Tuning a nanobody against a glycine cleavage pathway regulator

The starting design is a 125-residue nanobody that sits against a largely helical patch of its target, a regulatory protein for the glycine cleavage pathway from Gammaproteobacteria. CDR3 makes most of the contacts, with help from CDR1. All structures and effects on binding here are computed predictions, not measurements.

Target sequence: MSKRLPPLNALRVFDAAARHLSFTRAAEELFVTQAAVSHQIKSLEDFLGLKLFRRRNRSLLLTEEGQSYFLDIKEIFSQLTEATRKLQARSAKGGADGEFTTQFCHPVAGAQALQL

Starting nanobody: QVQLVETGGGLVQAGGSLRLSCAASGRYANKYDTAWFRQAPGTEREFVALIETDGSTAYADSVKGRFVISRDNDKNMAYLQMNSLKSEDTAIYYCGAFLNSVRDPEDLAERVQYWGQGTQVTVSS

Predicted starting complex, target first:
């Protein structure tokens, strides 16, 4: 197994770009420029030695490798969010609700999900 | 790689019902959201209904209250129950698979990773 982690900020950017299938919309979600998103994706692809995205006419899609990686990254971030929520629940009992964990998760449904 | 096969299309009289099935196979098939689209001759492919892996659903306004989408994750099947069919429902119906669908997005068809071959639904008056 590789001993090095990929660029972690690039993973966060990849997660958003894969969810939107749009670097522009990912940039809007992350409050950065489209150029910054493009650079982070390029950096991740260089680290991996493969492409994660491809074009089909006007559409941006994931490659087969990109699809597999996105599924793995989604699960990893879900576990990270859950681990964080558990720690916060121990220290924030009674007075705080359990909403601290949502900042890492993609909302599944609702009007707010359409912008993420 | 996911493969999708639609079945259940055919000829039906106005006011009748049909049930379409989308069988998914392949690696990670159960991780994909599923949507139905339709295309009449001379038109763009139109969103019909979406079901996410968690069971959340969304419908186009033109079919709300008449169509019901459902899924069986154990069988990797998605279903479209079409009731009170009208002549304007005549089209080729396609299922599509997504890793990253969102409810009611404008360009949902462009997000489809895999398409089925389509099944014809014809509603006669």
């Amino acid at each position: 197994m590789s001993k090095r982690l990929p660029p972690l900020n690039a993973l966060r950017v990849f997660d958003a770009a894969a969810r939107h299938l749009s670097f522009t919309r990912a940039a809007e979600e992350l409050f950065v420029t489209q150029a910054a998103v493009s650079h982070q994706i390029k950096s991740l692809e260089d680290f991996l030695g493969l492409k994660l995205f491809r074009r089909r006419n006007r559409s941006l899609l994931l490659t087969e490798e990109g699809q597999s990686y996105f599924l793995d990254i989604k699960e990893i971030f879900s576990q990270l969010t859950e681990a964080t929520r558990k720690l916060q629940a121990r220290s924030a009992k009674g007075g705080a609700d359990g909403e601290f964990t949502t900042q890492f998760c993609h909302p599944v449904a609702g009007a707010q999900a359409l912008q993420l | 790689q996911v493969q999708l096969v639609e079945t259940g299309g055919g000829l039906v009289q106005a006011g009748g019902s049909l049930r379409l099935s989308c069988a998914a196979s392949g690696r990670y098939a159960n991780k994909y959201d599923t949507a139905w689209f339709r295309q009449a001759p001379g038109t763009e492919r139109e969103f019909v209904a979406l079901i996410e892996t968690d069971g959340s659903t969304a419908y186009a306004d033109s079919v709300k209250g008449r169509f019901v989408i459902s899924r069986d994750n154990d069988k990797n099947m998605a279903y479209l129950q079409m009731n009170s069919l009208k002549s304007e429902d005549t089209a080729i119906y396609y299922c599509g698979a997504f890793l990253n669908s969102v409810r009611d997005p404008e360009d949902l068809a462009e997000r489809v990773q895999y398409w089925g071959q389509g099944t014809q639904v014809t509603v006669s008056s």

Numbering runs sequentially along each chain, not by an antibody scheme. Target residues are marked as such, and all others belong to the nanobody.

In CDR1, Y28 and K31 rest on target L71. Y32, Q113 and Y114 all hydrogen-bond to target Q67, while L99 lies against target Q67, F70 and L71. N100 and R111 bond to the backbone around target R19, D107 forms a salt bridge with target R25, and the backbone of V112 bonds to target R56. Each candidate is built on the baseline, the best design so far, and compared with it.

Candidate 1. Problem: Where does E52M/N100L stand against the baseline? Solution: Far behind in predicted binding, with no reliable pose. E52 in CDR2 has no steady target contact, but N100 bonds to the backbone of target A18 and R19. Leucine's side chain cannot make such bonds, which may explain the loss, though E52M could contribute. The starting design stays.

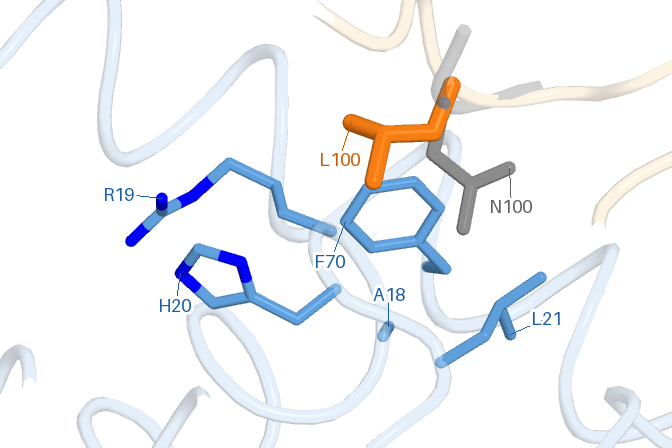
N100L near target A18, R19 and F70, with the old side chain gray, the new one orange and target residues blue. Each close-up shows one of several predicted models, with close polar atoms joined by dashes; the text goes by what most predictions agree on, which may be fewer bonds.

Candidate 2. Problem: Is S56E a tighter or a looser binder? Solution: Neither; predicted affinity is about the same. Neither serine nor glutamate at this CDR2 position touches the target steadily, so the added charge seems to have little to act on. The mutation is not kept.

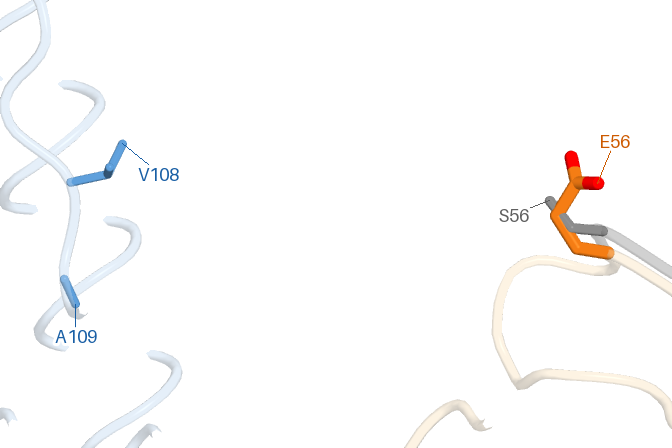
S56E, shown with target V108 and A109.

Candidate 3. Problem: Does Y32N/E52D outperform the baseline? Solution: No, it is predicted to do far worse, and its placement becomes uncertain. Asparagine is much shorter than tyrosine and may be unable to reach target Q67. E52D shortens a residue with no steady contact, but its share cannot be separated out. Both are dropped.

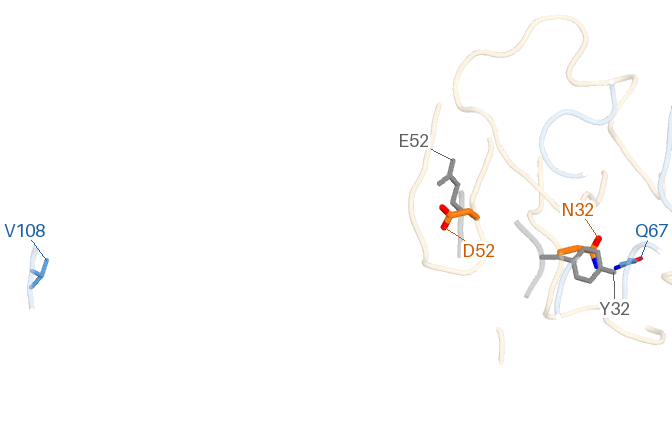
Y32N and E52D, shown with target Q67 and V108.

Candidate 4. Problem: Does D54Y sacrifice binding strength? Solution: Yes, heavily in the prediction, which no longer settles on a pose. D54 has no steady target contact, so the contacts do not explain this. Replacing a small acid with a bulky ring might disturb the shape of CDR2. D54 stays.

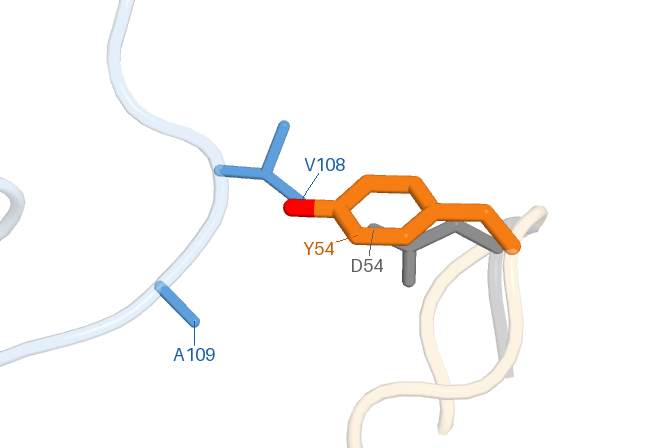
D54Y laid onto the earlier design's pose, with target V108 and A109.

Candidate 5. Problem: Which binds more tightly, R103H/E110D or the baseline? Solution: The candidate, by prediction. E110 only grazes target R56, S59 and L61, whereas the shorter D110 hydrogen-bonds to target S59. Position 103 has no steady contact before or after. The new bond is a plausible cause, but neither CDR3 mutation is tested alone. Both enter the baseline.

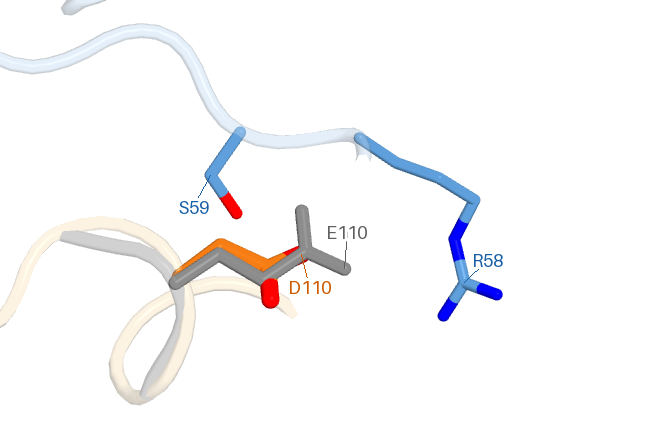
E110D beside target R58 and S59.

Candidate 6. Problem: How does K31Q/D110N compare with the baseline? Solution: It falls far behind in predicted binding and has no dependable pose. K31Q alters the side chain lying on target L71, and D110N removes the charge from the partner of target S59. Either could matter, and neither is kept.

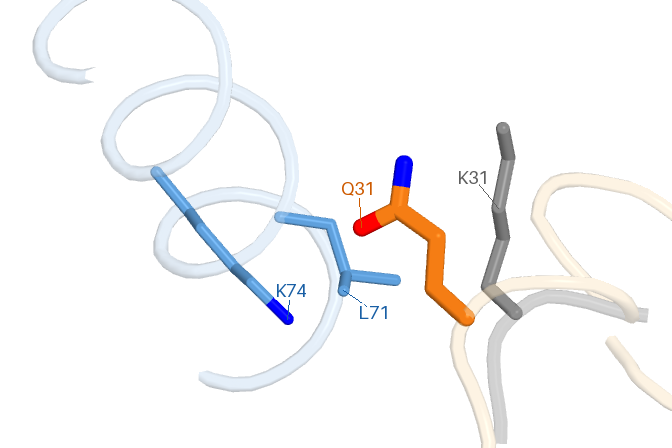
K31Q beside target L71 and K74.

Candidate 7. Problem: Is Y32H/L99Q tighter or looser? Solution: Much looser in the prediction, with no trustworthy placement. L99 covers target Q67, F70 and L71, a mostly greasy surface that probably suits polar glutamine poorly. Histidine may also fall short of the bond Y32 makes to target Q67. The baseline is unchanged.

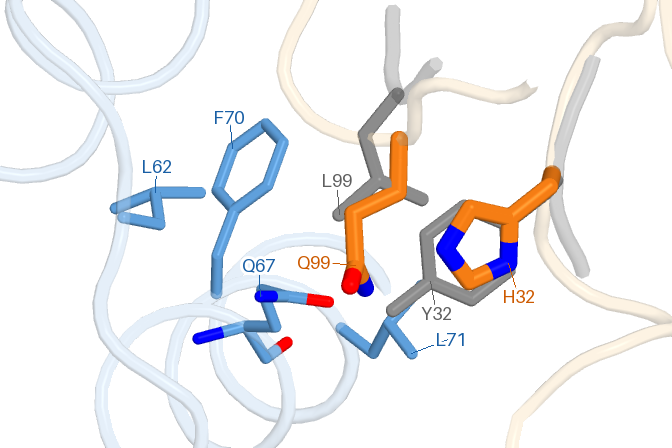
L99Q and Y32H laid onto the earlier design's pose, with target L62, Q67, F70 and L71.

Candidate 8. Problem: Does Q113Y outperform the baseline? Solution: Yes, predicted binding improves. Q113 lies against target L61 and Q67 and hydrogen-bonds to the latter. Tyrosine gives up that bond but keeps both packing contacts, adds target L62 and bonds to its backbone. A ring with a polar tip seems well suited to leucines beside an accessible backbone. Elsewhere, D110 gains a backbone bond to target R56, and Y114 stops packing on target Q67. Q113Y is carried forward.

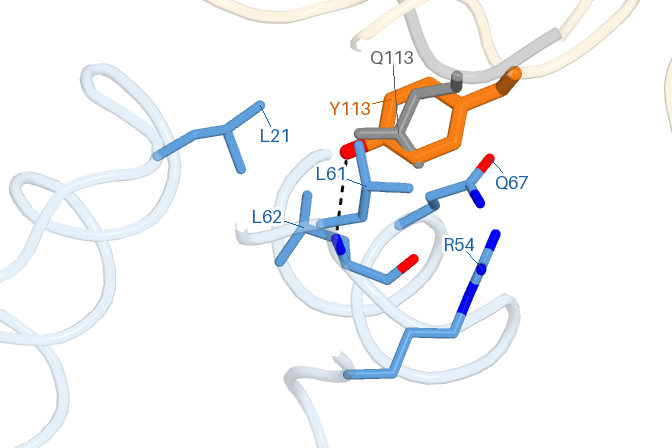
Q113Y among target L21, R54, L61, L62 and Q67.

Candidate 9. Problem: Does R111L/Y114S cost binding strength? Solution: Yes, a great deal of predicted strength. R111 lies along target L21 and L61, and leucine hardly reaches them. S114 loses the tyrosine's bond to target Q67. Although R111L removes a positive charge near target R25, the lost contacts apparently outweigh any relief. Both are discarded.

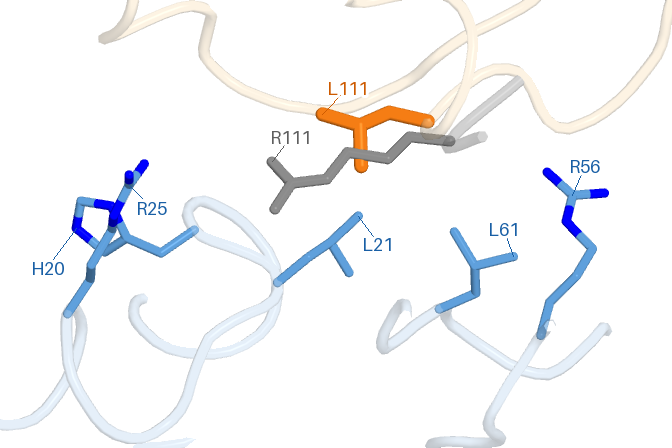
R111L near target H20, L21, R25, R56 and L61.

Candidate 10. Problem: Which binds more tightly, Y28F or the baseline? Solution: They look equivalent in the prediction. Phenylalanine keeps the ring against target S68 and L71 but loses the hydrogen bond to target D72, suggesting that this bond adds little. Y28 stays.

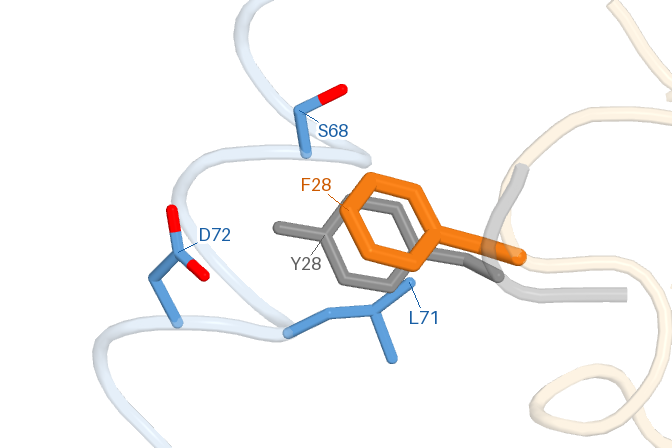
Y28F beside target S68, L71 and D72.

Candidate 11. Problem: Where does Y28H/Y114H stand? Solution: Behind the baseline in predicted binding. H28 keeps target L71 but loses target S68 and D72. H114 only brushes target E64 and Q67, without the hydrogen bond. The smaller rings appear to lack reach, and neither is adopted.

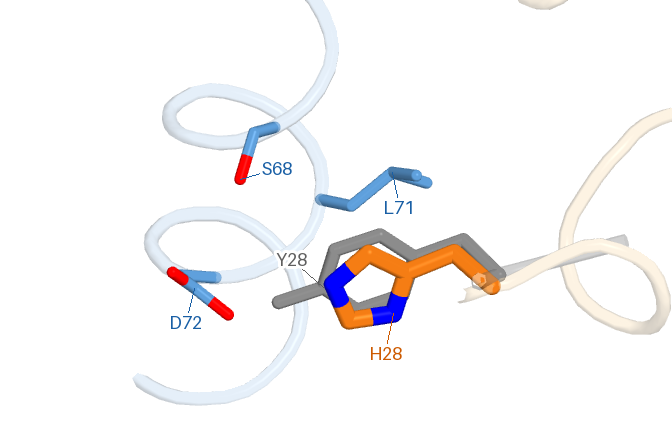
Y28H beside target S68, L71 and D72.

Candidate 12. Problem: Is V112A/Y113Q tighter or looser? Solution: Far looser, as modelled. A112 loses the backbone bond to target R56. Alanine has the same backbone atoms, so the loop has probably shifted. Q113 regains its bond to target Q67 but gives up target L61 and L62, undoing candidate 8. Farther away, Y28 leaves target S68, N100 moves from target L21 to R19, and S101 loses its backbone bond to target R19. The baseline holds.

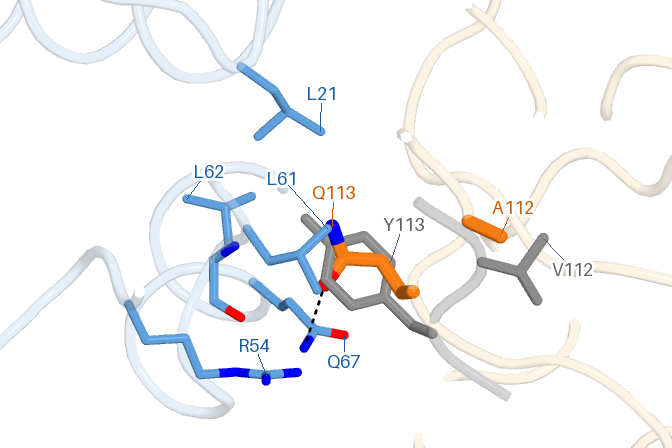
Y113Q and V112A, shown with target L21, R54, L61, L62 and Q67.

Candidate 13. Problem: Does Y28V/Y114R outperform the baseline? Solution: No, it is predicted to underperform by a wide margin. The short V28 retains only target L71. R114 loses the bond to target Q67 and scarcely touches target E64, despite their opposite charges. Either loss may contribute, and both mutations are dropped.

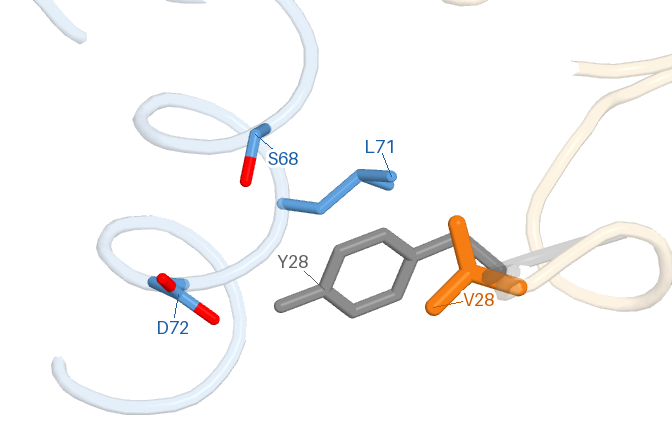
Y28V beside target S68, L71 and D72.

Candidate 14. Problem: Does Y28R/S101I sacrifice binding strength? Solution: No, predicted strength improves. R28 gives up target S68, but still lies on target L71 and replaces the hydrogen bond to target D72 with a salt bridge. I101 keeps the backbone-to-backbone bond with target R19 and adds packing against that residue. Meanwhile, L99 leaves target L71, and R111 is no longer close to the like charge of target R25. Either mutation could drive the gain, and both join the baseline.

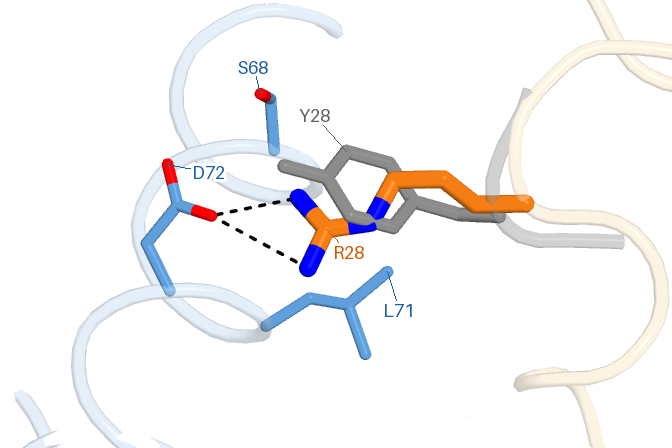
Y28R beside target S68, L71 and D72.

Candidate 15. Problem: Which binds more tightly, I101T/Y114W or the baseline? Solution: The baseline, by prediction. The smaller, more polar T101 keeps the backbone bond to target R19 but loses the packing. W114 rests on target E64 instead of bonding to target Q67. Both losses are plausible causes, and neither mutation is kept.

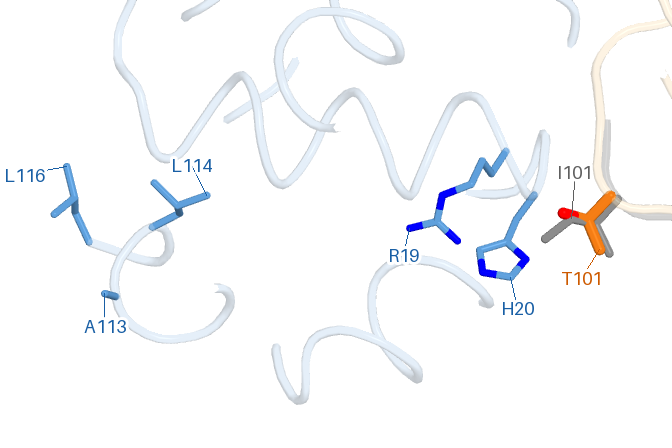
I101T, shown with target R19, H20, A113, L114 and L116.

The best design is candidate 14, which carries Y28R/S101I/R103H/E110D/Q113Y. It is predicted to bind far better than the start, with a confidently modelled interface.

Final nanobody: QVQLVETGGGLVQAGGSLRLSCAASGRRANKYDTAWFRQAPGTEREFVALIETDGSTAYADSVKGRFVISRDNDKNMAYLQMNSLKSEDTAIYYCGAFLNIVHDPEDLADRVYYWGQGTQVTVSS

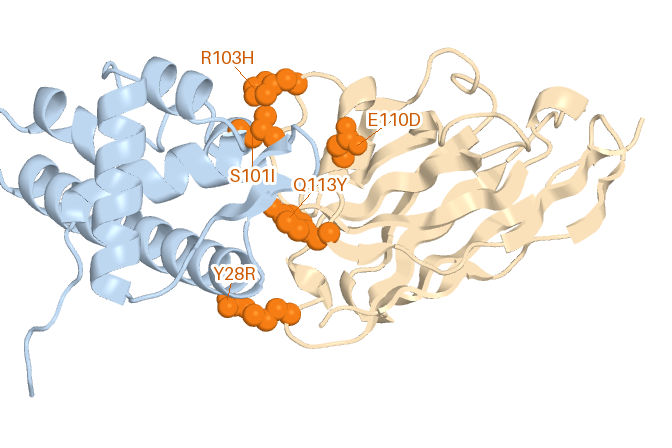
The final complex, with the target pale blue, the nanobody pale orange and side chains that differ from the start as orange spheres.

What does this target want? Along its helix from Q67 to D72, the predictions favor hydrophobic contact framed by polar bonds. L99 covers target Q67 and F70, K31 and R28 lie on target L71, and R28 pairs with target D72. Tyrosines at 32 and 114 have the reach to bond to target Q67.

On the target's strands, the clearest preference is for tyrosine at 113, the only gain traced to a single mutation, which covers target L61 and L62 and bonds to the backbone. The long R111 spans target L21 and L61, while the backbones of D110 and V112 hold target R56. Near the target's other helix, the favored design puts hydrophobic I101 on target R19, N100 on target L21, and H103 against target R25 with a bond to target H20.

The predictions argue against replacing Y32 or Y114, shortening R111 or V112, or making position 99 polar, although all of these were tried only in pairs. They also disfavor tyrosine at 54, a reminder that a residue can matter without steadily touching the target.